The target was a DNA-binding protein from Bifidobacterium, or possibly one domain of it: MGIQADELKDASRIPLKDRLAWTLPQAASLYGIDYDGLRQAVNQGDVDTFRPPSKRGTPSRRRIRREEMDRYIKTLEE

The starting antibody Fv, numbered sequentially along each chain, was: VH: QVQLVQSGAEVKKPGSSVKVSCKASGYTFRNFATHWVRQAPGQGLEWIGYIYPAGGTTEYNQNFKDKATITADESTNTAYMELSSLRSEDTAFYFCARSHFGALYWGQGTTVTVSS VL: DIQLTQSPSSLSASVGDRVTMSCKSSQSLLDSLDLLDDLAWYQQKPGKAPKLLIYWADTLESGVPSRFSGSGSGTDFTLTISSLQPEDIATYYCHQNLGPPTFGGGTKLEIK

Folding the sequences together gives this model.
Amino acid sequence: MGIQADELKDASRIPLKDRLAWTLPQAASLYGIDYDGLRQAVNQGDVDTFRPPSKRGTPSRRRIRREEMDRYIKTLEE
Amino acid sequence: QVQLVQSGAEVKKPGSSVKVSCKASGYTFRNFATHWVRQAPGQGLEWIGYIYPAGGTTEYNQNFKDKATITADESTNTAYMELSSLRSEDTAFYFCARSHFGALYWGQGTTVTVSS
Amino acid sequence: DIQLTQSPSSLSASVGDRVTMSCKSSQSLLDSLDLLDDLAWYQQKPGKAPKLLIYWADTLESGVPSRFSGSGSGTDFTLTISSLQPEDIATYYCHQNLGPPTFGGGTKLEIK
């Protein structure tokens, strides 16, 4: 069985559903919600994010922790 | 598969109103914004507004806030747009669209014709 | 409001040609949260609804032929058709959703 070269450059080999944090597009897709709605919630301060460290001195993409997504989804139920 | 099916063509007199429907399937309707977009004959695309069915949040293009009213019925997975005080310049194709990563998946469109 | 200016307004090319068209934004479309440009391209044929081709400036929508590509960042964006086909006759629109949604004026593509 061969692994393609671009797969070897993946920074994480953990399936998306098993990770502890996601980019906004990943989180929206996994939780079945509108990306634009999630982006708006983050901009309004309703969803907490963080930026993982980067060696290039540029900001990394924001991530949302699983715990925070679970909390946020519960607020939509009401 | 994502599908948006709109109600049929409408012919209306000036001063009347019209309500166009947009029935969604193939996704969780309440979790995604539904947009409305106008296209006058031979012209470009003009955003009217959207509704986010969970919570009923709406936003409108300022040019349409006194013209259009957008609603949604989660029990039937249907969005609606009502246009009031119709005039001939409201003659256009009206599309609903579902949000997709900042872009749109479109319904087939509904022709609204306003004439005496 | 964010204005999008497309050029040229119309374009004529032969089957097999490489075709490019431009969309310029009055302000940057780069989303600071995700570092993605919030720009999409649509194809619209007469009497039909627009069809999504590209989102996030350069991400090809599923099922769209690979001859379509998007490029650019910030304020300047390009849609490219690498080898024009007869079925590509359409009007092409760009679209931003970083602010209240707006569309470009379109580029009408015809075959010589």

All structures and outcomes below were predicted by computation, and none was measured in an experiment.

The first trial made the replacement VL L35R, at a leucine that lay against target R61. The modelled interface deteriorated sharply, and the variant could not be placed reliably. Repulsion between the two arginines was a likely cause. The starting design remained the incumbent.

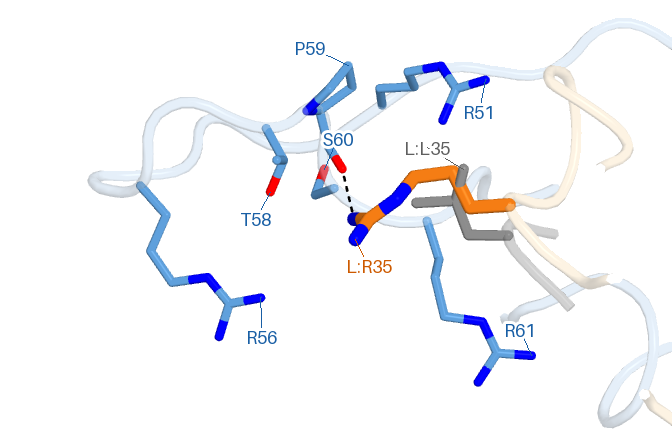
VL L35R is shown with target R51, R56, T58, P59, S60 and R61, with the old side chain gray, the new one orange and target residues blue. Dashes in these pictures mark polar contacts in a single prediction; the text follows the consensus of the predictions, so the two can differ.

Trial 2 tested VL D38Q. The aspartate formed a salt bridge with target R39 but also sat near target D36. The modelled interface improved, and the variant became the incumbent. The glutamine hydrogen-bonded to target Y35 and rested against R39, while VH H100 gained contacts with target D34 and Y35. Relieving the repulsion between two carboxylates probably outweighed the lost salt bridge.

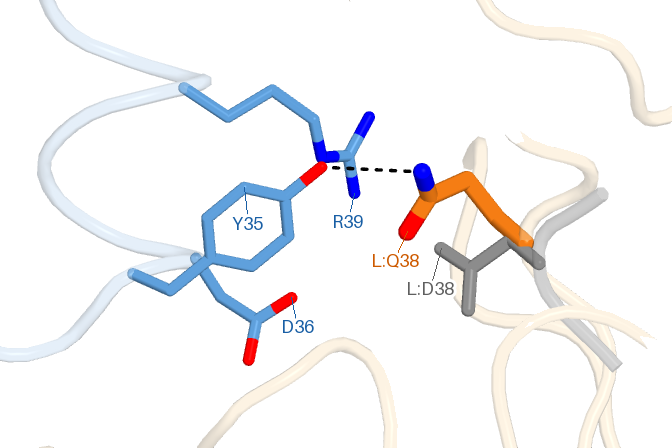
VL D38Q is shown with target Y35, D36 and R39.

In trial 3, VH F32H replaced a ring that covered target loop residues G32, I33 and D34. The modelled interface deteriorated. Histidine reached only target D34, and the VH H100 contacts disappeared, suggesting that a smaller, more polar ring fitted this loop less well.

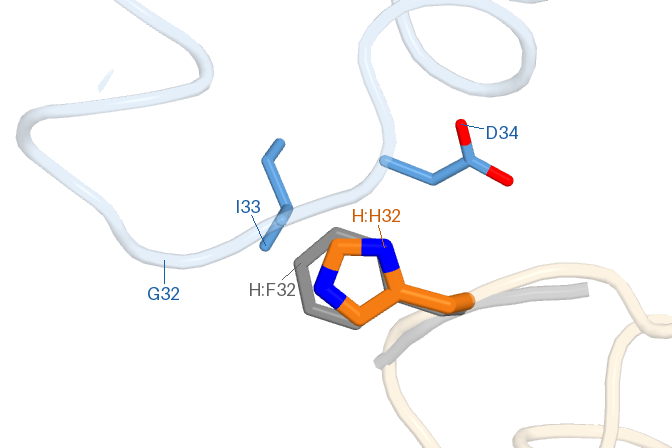
VH F32H is shown with target G32, I33 and D34.

Trial 4 introduced VH N31R, where asparagine touched target I33 and hydrogen-bonded to the backbone of target G32 and D34. The modelled interface was essentially unchanged, and the incumbent stood. Arginine exchanged the bond to target G32 for one to the Y31 backbone, apparently an even trade.

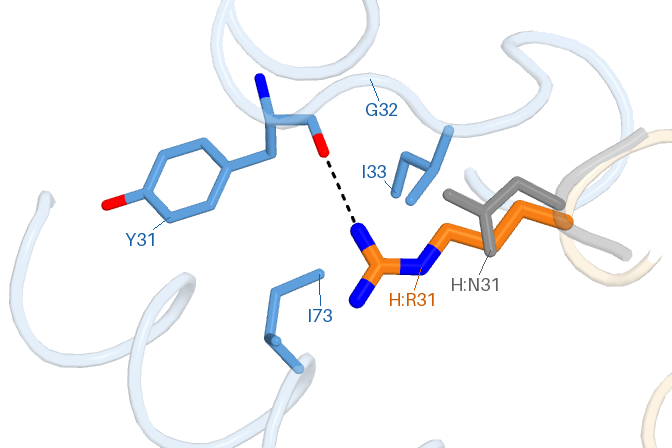
VH N31R is shown with target Y31, G32, I33 and I73.

Trial 5 combined the same VH N31R with VH G55R, at a glycine without a stable target contact. The modelled interface improved greatly, and both replacements were carried forward. VH R55 formed a salt bridge with target D46, hydrogen-bonded to Q44 and Y72, and touched A41. VH R31 now also reached target I73 and paired with E77. Since N31R alone had been neutral, the gain appeared to depend on G55R, by itself or in cooperation with it.

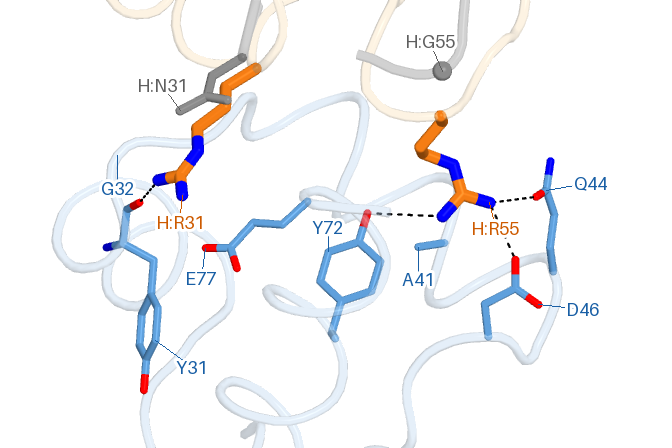
VH N31R and G55R are shown with target Y31, G32, A41, Q44, D46, Y72 and E77.

Trial 6 paired VH S99A with VL L98K. The serine hydrogen-bonded to target D34 and D36, whereas the leucine only grazed target R39. The pair caused the modelled interface to deteriorate. Both new residues made only marginal contact. Loss of the serine hydroxyl was the likelier explanation, although neither replacement was tested alone.

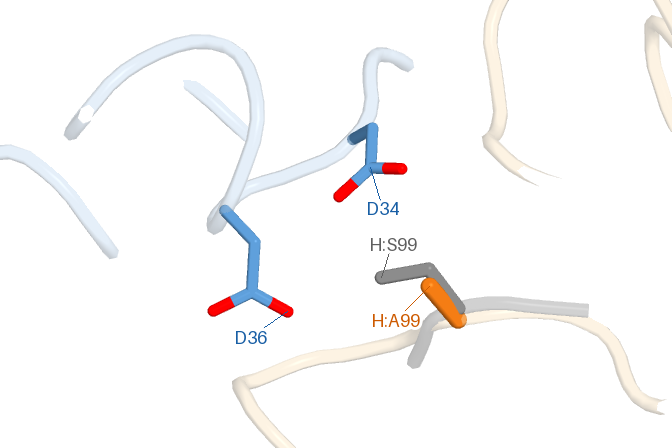
VH S99A is shown with target D34 and D36.

In trial 7, VH F32K replaced the ring on target G32, I33 and D34, and VL W56I replaced the one on target P25 and Y35. A severe deterioration of the modelled interface followed, leaving no dependable pose. Removing either flat aromatic surface could have been responsible.

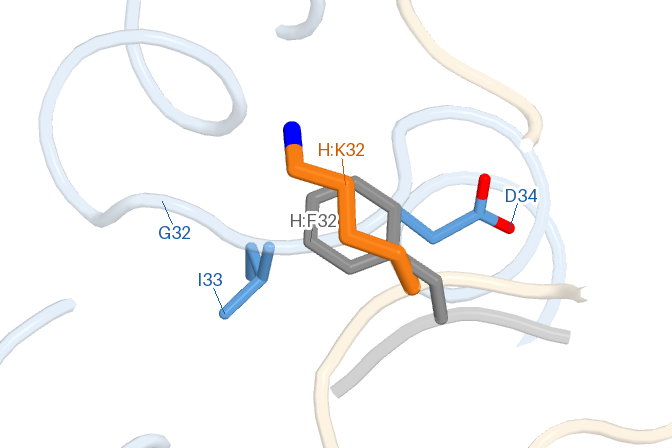
VH F32K is shown with target G32, I33 and D34.

Trial 8 tested VH Y52Q with VL L36I. The tyrosine lay against target D34 and G37, and the leucine brushed target P25, Y35 and R61. The modelled interface deteriorated markedly, and the binder's placement became uncertain. Lost tyrosine packing was plausible, but an effect of the β-branched isoleucine on its loop could not be excluded.

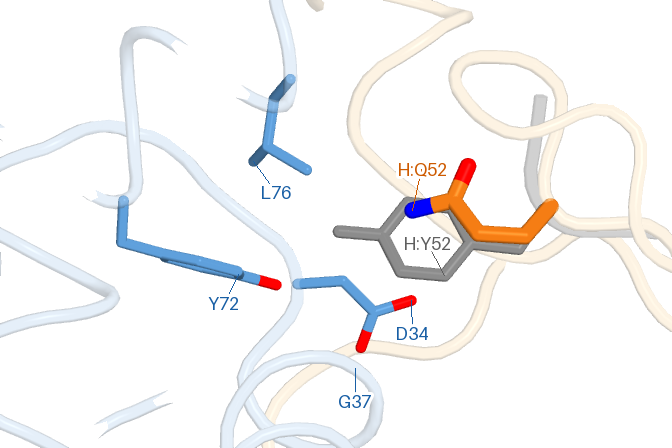
VH Y52Q, laid onto the earlier design's pose, is shown with target D34, G37, Y72 and L76.

Trial 9 made the single replacement VH F101L, at a ring in contact with target Y35. The modelled interface deteriorated steeply, with no trustworthy pose. Because leucine is also hydrophobic, the position probably needed the size or flat face of phenylalanine.

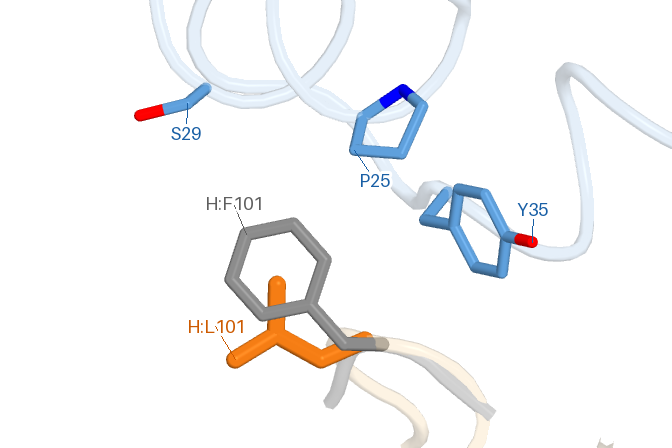
VH F101L, laid onto the earlier design's pose, is shown with target P25, S29 and Y35.

Trial 10 joined VL L33M and VL L98I. The first leucine contacted target R39, V42 and R62, and the second skimmed R39. The modelled interface held about level, so neither replacement was retained. Methionine kept those contacts and added target N43, while isoleucine stayed peripheral. Both sites seemed to tolerate similar hydrophobic side chains.

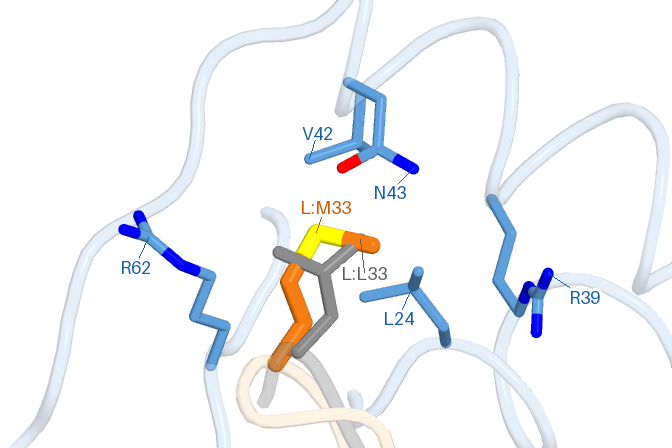
VL L33M is shown with target L24, R39, V42, N43 and R62.

Trial 11 introduced VH A33I and VL W56F. The alanine's backbone hydrogen-bonded to target D34, and the tryptophan rested on target P25 and Y35. Here the modelled interface improved, giving a new incumbent. Isoleucine kept the backbone bond and added packing against target D34 and D36, while phenylalanine preserved the tryptophan's contacts. VL L35 and L36 gained contacts with target S60 and P25, respectively, although VH R55 lost target A41 and Q44, and VH Y52 lost target D34. Closer packing may have explained the gain, which could not be assigned to either replacement.

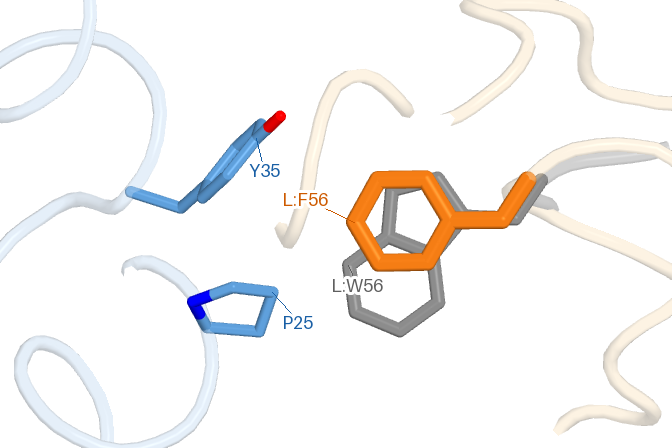
VL W56F is shown with target P25 and Y35.

In trial 12, VH F32K and VH S99L replaced the ring over target G32, I33 and D34 and the serine bonded to target D34 and D36. The modelled interface deteriorated heavily, and no reliable arrangement emerged. Lysine lacks a flat packing face and leucine lacks a hydroxyl, so both could have contributed.

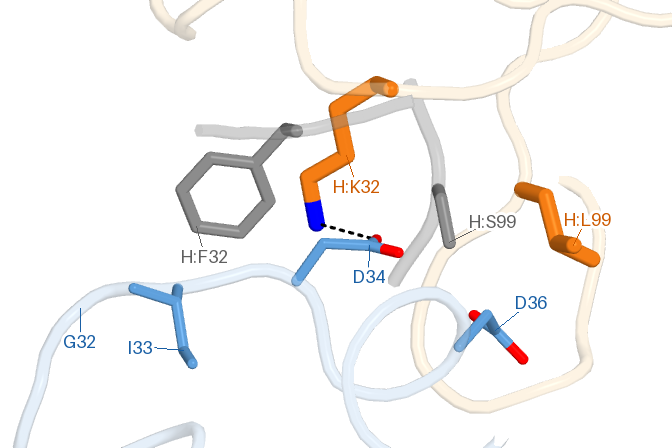
VH F32K and S99L are shown with target G32, I33, D34 and D36.

Trial 13 altered the same ring with VH F32Y and added VL L36K, at a leucine touching target P25 and R61. The deterioration of the modelled interface was large. The binder shifted, with tyrosine hydrogen-bonding to target D34 and G37 and lying against D36 and Q40. Lysine found no lasting contact, and VH R31 left target Y31 and I33. Either the added hydroxyl or a positive charge near target R61 might have driven the movement.

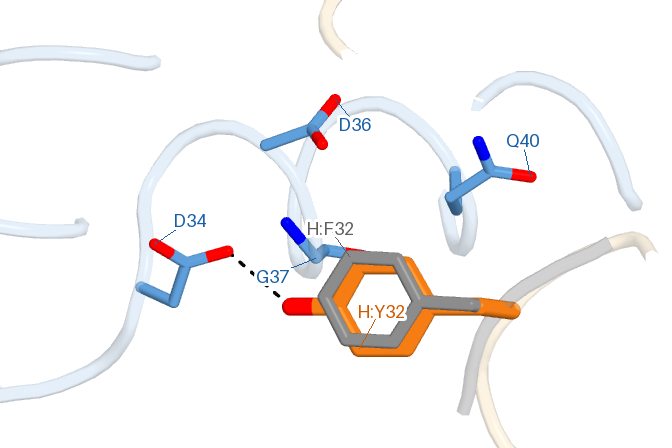
VH F32Y, with the old binder laid onto the new pose, is shown with target D34, D36, G37 and Q40.

Trial 14 tested VH S99Q alone, at the serine bridging target D34 and D36. The modelled interface deteriorated greatly. Glutamine bonded only to target D36, and the pose moved. The longer side chain was probably unable to fit where the small hydroxyl had served both aspartates.

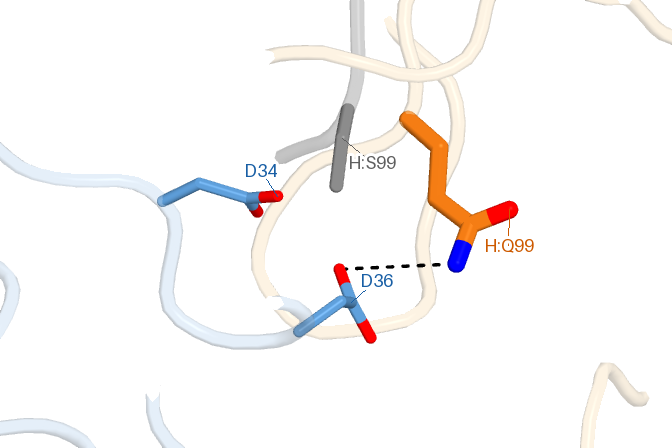
VH S99Q is shown with target D34 and D36.

Trial 15 combined VH I33T with VL D34F. The isoleucine contacted target D34 and D36, and the aspartate hydrogen-bonded to target Y35. With these replacements the modelled interface deteriorated sharply. Threonine added a hydrogen bond to target D34, and phenylalanine touched target L24, R39, V42 and R62. However, the aspartate's bond was gone, as were those from VH R31, VH S99 and VL S32 to target E77, D36 and R51, respectively. The new contacts apparently did not compensate.

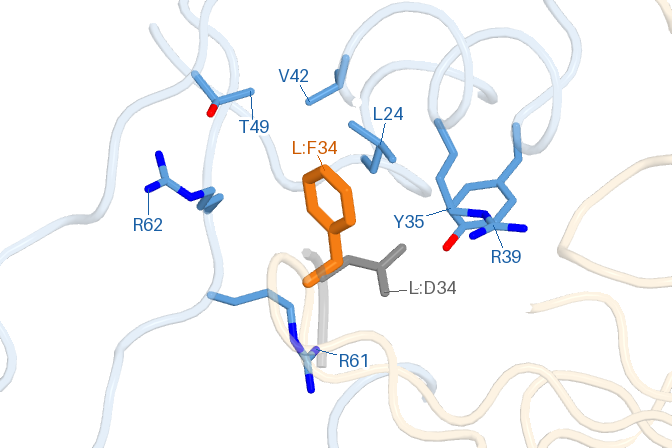
VL D34F is shown with target L24, Y35, R39, V42, T49, R61 and R62.

Trial 16 made VL D34E and VL N97E. The aspartate hydrogen-bonded to target Y35, and the asparagine to target D36 and, through its backbone, R39. The modelled interface deteriorated. VL E34 lay against target L24 and Y35 and made a backbone bond to R61, but lacked the Y35 hydrogen bond. VL E97 kept its backbone bond yet placed a negative charge beside target D36, plausibly recreating the kind of repulsion relieved in trial 2.

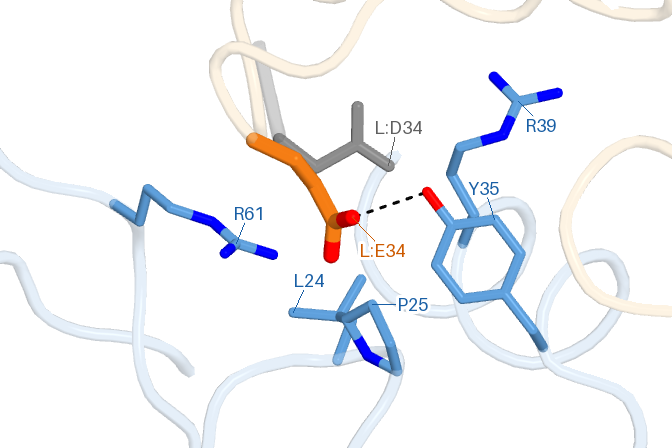
VL D34E is shown with target L24, P25, Y35, R39 and R61.

The best design overall was the incumbent from trial 11, carrying VH N31R, A33I and G55R with VL D38Q and W56F. Its modelled interface was confidently predicted and greatly improved over the start. Its sequence was: VH: QVQLVQSGAEVKKPGSSVKVSCKASGYTFRRFITHWVRQAPGQGLEWIGYIYPARGTTEYNQNFKDKATITADESTNTAYMELSSLRSEDTAFYFCARSHFGALYWGQGTTVTVSS VL: DIQLTQSPSSLSASVGDRVTMSCKSSQSLLDSLDLLDQLAWYQQKPGKAPKLLIYFADTLESGVPSRFSGSGSGTDFTLTISSLQPEDIATYYCHQNLGPPTFGGGTKLEIK

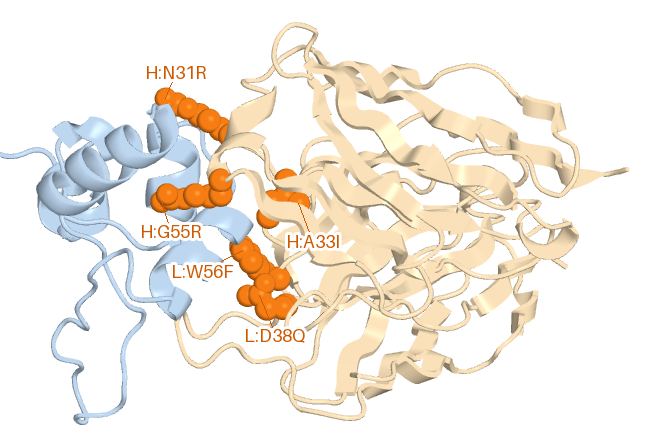
The whole final complex is shown with the target pale blue, the binder pale orange and side chains that differ from the start as orange spheres.

Overall, the predictions favored neutral hydrogen-bonding partners around target D34, Y35 and D36: a small serine at VH 99 and amides at VL 38 and VL 97. Aromatic rings flanked this center, with VH F32 on the target G32–D34 loop, VH Y52 on target G37, and VH F101 and VL F56 on target P25 and Y35. VH I33 and VL L33, L35 and L36 supplied aliphatic packing. The favored design also kept VL D31 paired with target R39 and VL D34 bonded to target Y35. It carried arginines at VH 31, reaching target E77, and VH 55, which finally rested on target L76 without its earlier salt bridge. The predictions argued against negative charge beside target D36, positive charge beside target R61, replacing the serine at VH 99, and exchanging the contacting rings for aliphatic or more polar side chains.